Biochemist: The target is protein YhgI from Vibrio cholerae: MQHLLQCTAEQASDLLMRAEQEVKQSASLYDFTSQLRSLSQTQRFELIKAMWEVANADGTIDPLEDAVIRKAAELLYVDHSQFIRAKLMAADKHQSPE

The starting minibinder is: QSFTEEEEEIFEALYELFMELFEDYAELIEDDAEAIERLLRFLTRTMYRIAEILGRIFGDDARYFMNRLADEFGEEFSERIAERAEDQ

Structural biologist: Every structure here, and the effect of every swap, is inferred from computer predictions rather than measured.

Biochemist: Which direction does predicted binding move with the binder swaps E27D and R49Y?

Structural biologist: Downward. R49, on the binder's second helix, forms a salt bridge with target E53 and rests against A50 and V54. Tyrosine keeps those neighbours and hydrogen-bonds to E53, but has no positive charge. That loss may be the cost, although E27D, which has no steady target contact, comes with it. The starting sequence remains the working design.

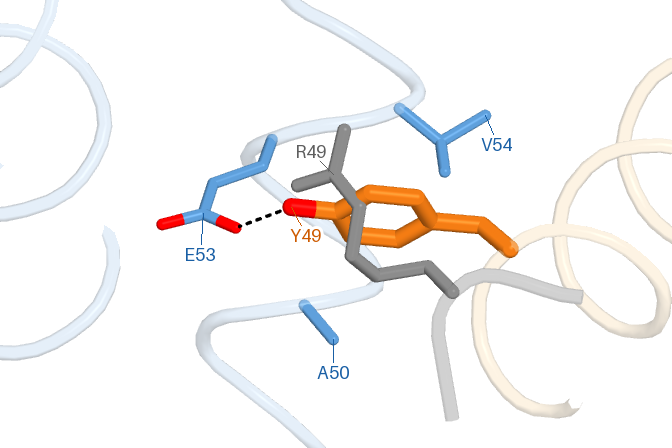
R49Y beside target A50, E53 and V54, with the old side chain gray, the new one orange and the target's residues blue. Only one of the repeated predictions is pictured each time, with dashes for its possible hydrogen bonds; the text counts only contacts that most of the models share.

Biochemist: What do Y25L and E30Q do to the modelled strength of the complex?

Structural biologist: They weaken it. Y25, on the first helix, lies across target L64, A67, V68 and K71 and hydrogen-bonds to the backbone of A67. Leucine reaches only V68, so it probably covers too little of this patch. Loop position 30 makes no lasting contact either way.

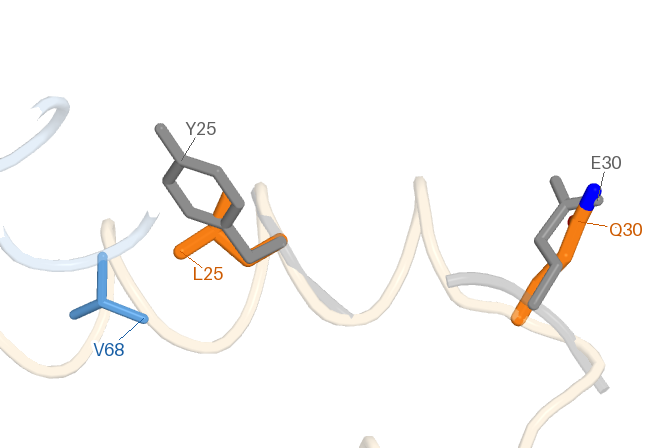
Y25L and E30Q, with target V68.

Biochemist: Is the E12R, L14E variant predicted to enhance binding?

Structural biologist: No, it reduces predicted binding. E12 has no steady partner, whereas arginine lands against target R18, bringing like charges together. L14 grazes target L47; glutamate instead puts a charge near target L36, a hydrophobic residue. Either could be unfavorable.

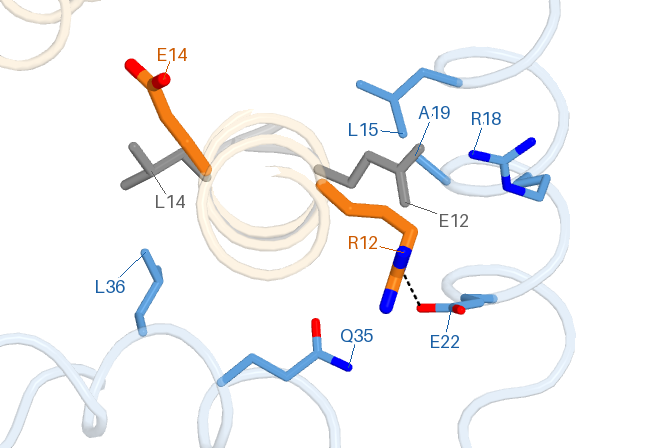
E12R and L14E, with target residues including R18 and L36.

Biochemist: I only have budget for predicted improvements. Does E16M with F42A qualify?

Structural biologist: It doesn't; expected binding falls sharply. In the working design, E16 touches target F32, while F42 nestles among target M51, V54, A55, E65, V68 and I69. The variant has no reliable docking arrangement, so its contacts can't be described. Removing that central ring is the likelier cause.

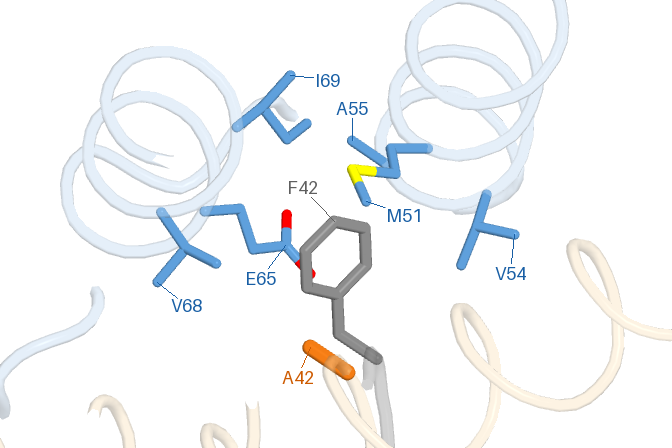
F42A, with target M51, V54, A55, E65, V68 and I69.

Biochemist: Do E9I and L43F make the binder stick better in the model?

Structural biologist: No, predicted binding stays roughly where it was. Isoleucine gives up E9's contact with target Q35, while phenylalanine settles against target V68, which L43 only brushes. Binder L21 loses V68 as the binder shifts, so gains and losses may cancel.

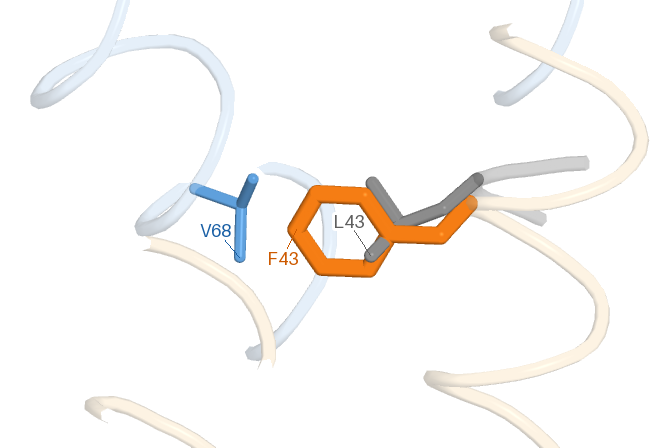
L43F beside target V68.

Biochemist: How would you classify A13M with R45W for predicted affinity?

Structural biologist: Neutral. A13 touches target F32 and Q35; the longer methionine contacts Q35, L36, L39 and L76, with a backbone hydrogen bond to Q35. Tryptophan keeps R45's contact with target V54 but loses its salt bridge to D58. The extra packing brings no net gain, and the working design stands.

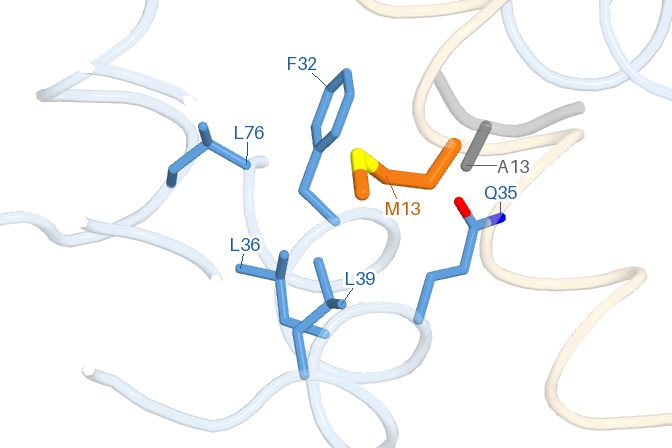
A13M, with target F32, Q35, L36, L39 and L76.

Biochemist: Which way does computed binding go with L17M and I50F?

Structural biologist: Upward. L17 touches only target L75, whereas flexible methionine reaches A72, L75 and L76. On the second helix, phenylalanine keeps I50's contact with target L47 and adds M51. Binder F58 also comes to rest on target L39. Fuller coverage of this hydrophobic surface plausibly explains the gain, though neither swap can be credited alone. Both enter the working design.

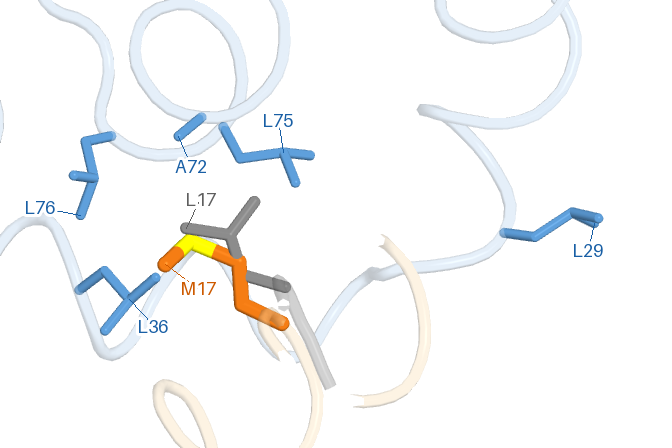
L17M, with target residues including A72, L75 and L76.

Biochemist: What do D24N and F42K do to the complex's predicted strength?

Structural biologist: They weaken it greatly. Position 24 stays clear of the target. Lysine at 42 forms salt bridges with target D58 and E65 and still touches V54, but abandons M51, A55, V68 and I69. Binder R38 also loses its salt bridge to target D62. New charge pairs apparently cannot replace a ring filling a mostly hydrophobic pocket.

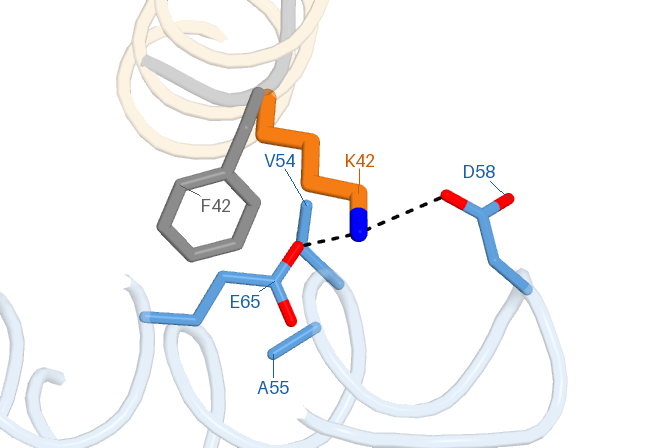
F42K, with target V54, A55, D58 and E65.

Biochemist: Does the Y25F, I53V variant enhance modelled binding?

Structural biologist: No, it is essentially unaltered. Phenylalanine retains target A67, V68 and K71, while dropping L64 and the hydrogen bond. Valine at 53 contacts target L47 just as isoleucine does. Set beside the leucine result, this suggests that the ring at 25 matters more than its hydroxyl.

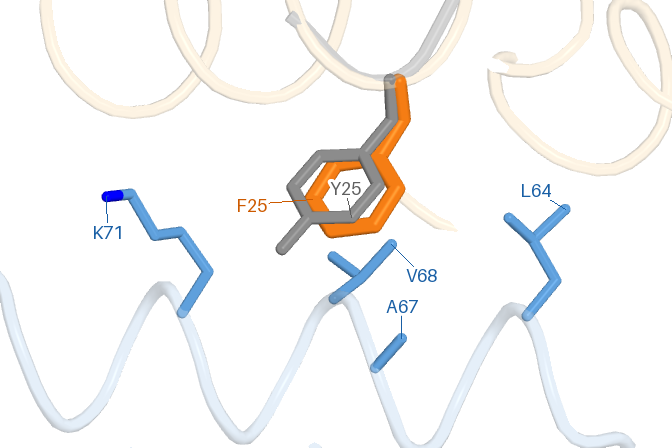
Y25F, with target L64, A67, V68 and K71.

Biochemist: If I pay only for predicted gains, does L28V with R45H qualify?

Structural biologist: It doesn't; expected binding is flat. Neither residue at 28 engages the target steadily. Histidine at 45 only skims target V54 and D58, giving up the salt bridge. Tryptophan loses that bridge too, with a similar result, so it looks dispensable.

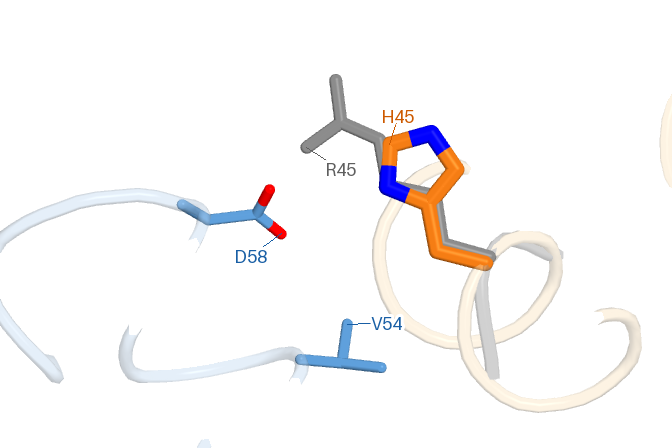
R45H, with target V54 and D58.

Biochemist: Are L21A and Y25D expected to make the binder stick better?

Structural biologist: No, they make predicted binding worse. L21 lies against target V68 and K71, and alanine hardly reaches V68. Aspartate at 25 keeps only target L64. Both swaps strip bulk from the same stretch of target helix, probably leaving it poorly covered.

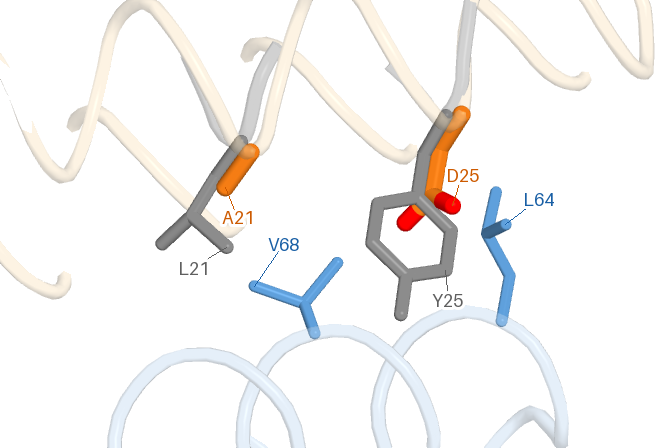
L21A and Y25D, with target L64 and V68.

Biochemist: In the predictions, is L43M with I57M affinity-enhancing, affinity-reducing or neutral?

Structural biologist: Neutral. Methionine at 43 grazes target V68, as leucine does. At 57 it keeps target Q43 and adds E46. Elsewhere, small gains come with losses, including binder Y25's hydrogen bond. Both positions seem to tolerate another hydrophobic side chain, but the working design is unchanged.

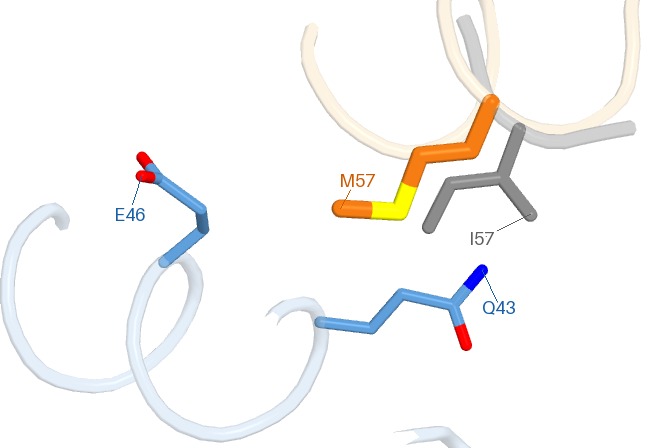
I57M, with target Q43 and E46.

Biochemist: Where does predicted binding move with E9R and D31G?

Structural biologist: Upward. Arginine at 9 leans on target Q35, as glutamate does, and loop position 31 has no steady contact before or after. The binder shifts, but the contacts don't explain the improvement. Both swaps join the working design.

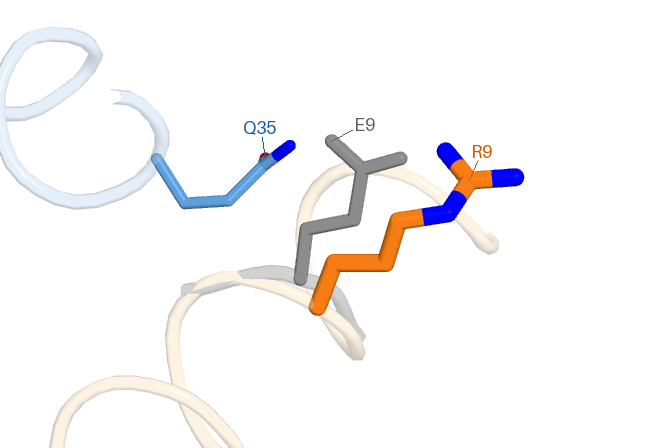
E9R beside target Q35.

Biochemist: What do R45P and R49F do to the computed strength of the complex?

Structural biologist: They weaken it severely. The arginines pair with target D58 and E53 respectively, and R49 also touches V54. Neither replacement can form a salt bridge, and the variant yields no trustworthy placement. Since other replacements at 45 are tolerated, I suspect proline disrupts the helix carrying binder F42, with the lost charge at 49 perhaps adding to the damage.

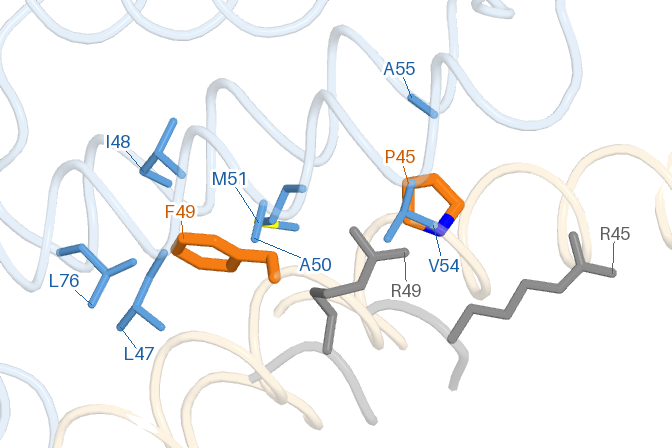
R45P and R49F laid onto the working design's pose, with target residues including A50, M51 and V54.

Biochemist: Does E20Y with I53V enhance predicted binding?

Structural biologist: No, it stays about level. E20 only brushes target L29 and F32, whereas tyrosine packs against both and L75. Valine again keeps target L47. Binder F42, however, loses target M51, which may offset the added contacts.

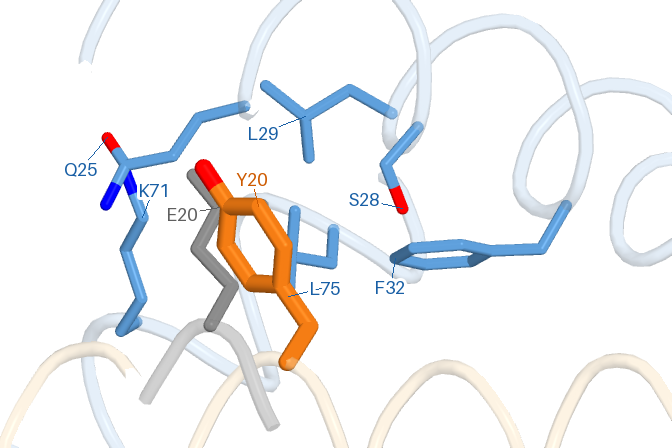
E20Y, with target residues including L29, F32 and L75.

Biochemist: My budget covers only modelled improvements. Does Y25K with L39F make the cut?

Structural biologist: It doesn't; predicted binding goes down. Lysine still lies along target L64, A67 and V68, but loses K71 and the hydrogen bond. Phenylalanine at binder position 39 keeps target L64 and adds V68. A flexible, charged chain is probably a poor substitute for the ring at 25, especially near positive K71, though L39F could contribute.

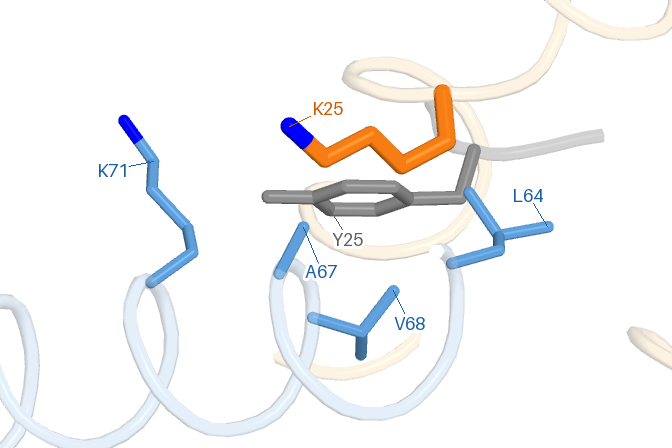
Y25K, with target L64, A67, V68 and K71.

Biochemist: Do R38W and F58M give a binder predicted to stick better?

Structural biologist: No, expected binding is worse. Tryptophan trades R38's salt bridge with target D62 for packing against L64 and E65, while binder L39 loses target L64. Methionine at 58 gives up F58's contact with target L39. Losses at either end of the helix could be responsible.

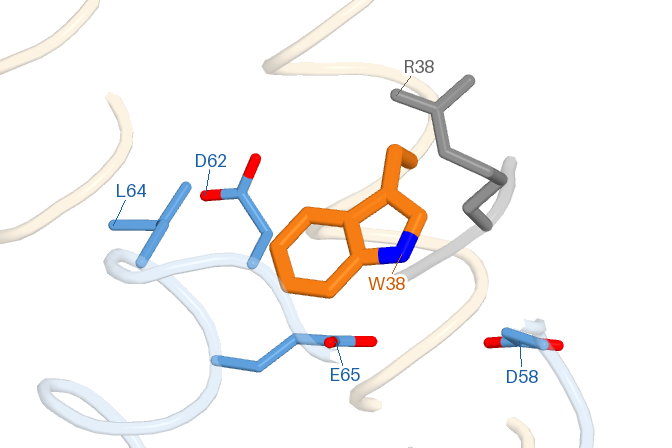
R38W, with target D58, D62, L64 and E65.

Biochemist: Which design comes out best overall?

Structural biologist: The one carrying E9R, L17M, D31G and I50F. Its interface is confidently modelled, and its predicted binding is far better than the starting design's: QSFTEEEERIFEALYEMFMELFEDYAELIEGDAEAIERLLRFLTRTMYRFAEILGRIFGDDARYFMNRLADEFGEEFSERIAERAEDQ

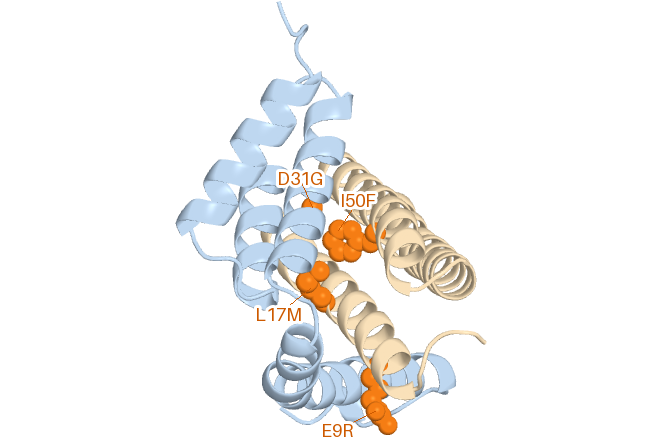
The final complex, with the target pale blue, the binder pale orange and the side chains that differ from the start as orange spheres.

Biochemist: What does this target want from a binder?

Structural biologist: The predictions favor two intact helices covering its hydrophobic surface. Binder position 42 looks like the anchor, wanting phenylalanine among target M51, V54, A55, V68 and I69. Position 25 favors an aromatic ring over target A67, V68 and K71, supported by leucine at 21. Methionine at 17, against target A72, L75 and L76, and phenylalanine at 50, against L47 and M51, are favored as a pair.

Around that core, the predictions favor keeping binder R38 and R49 opposite target D62 and E53, and binder F58 against target L39. R9 with G31 also helps, for unclear reasons. Binder positions 43, 45, 53 and 57 appear more forgiving.

They disfavor small or charged residues at 25 and 42, proline within the second helix, and probably an acid at 14 or a positive charge facing target R18. These assignments remain inferences, because every swap comes with a partner.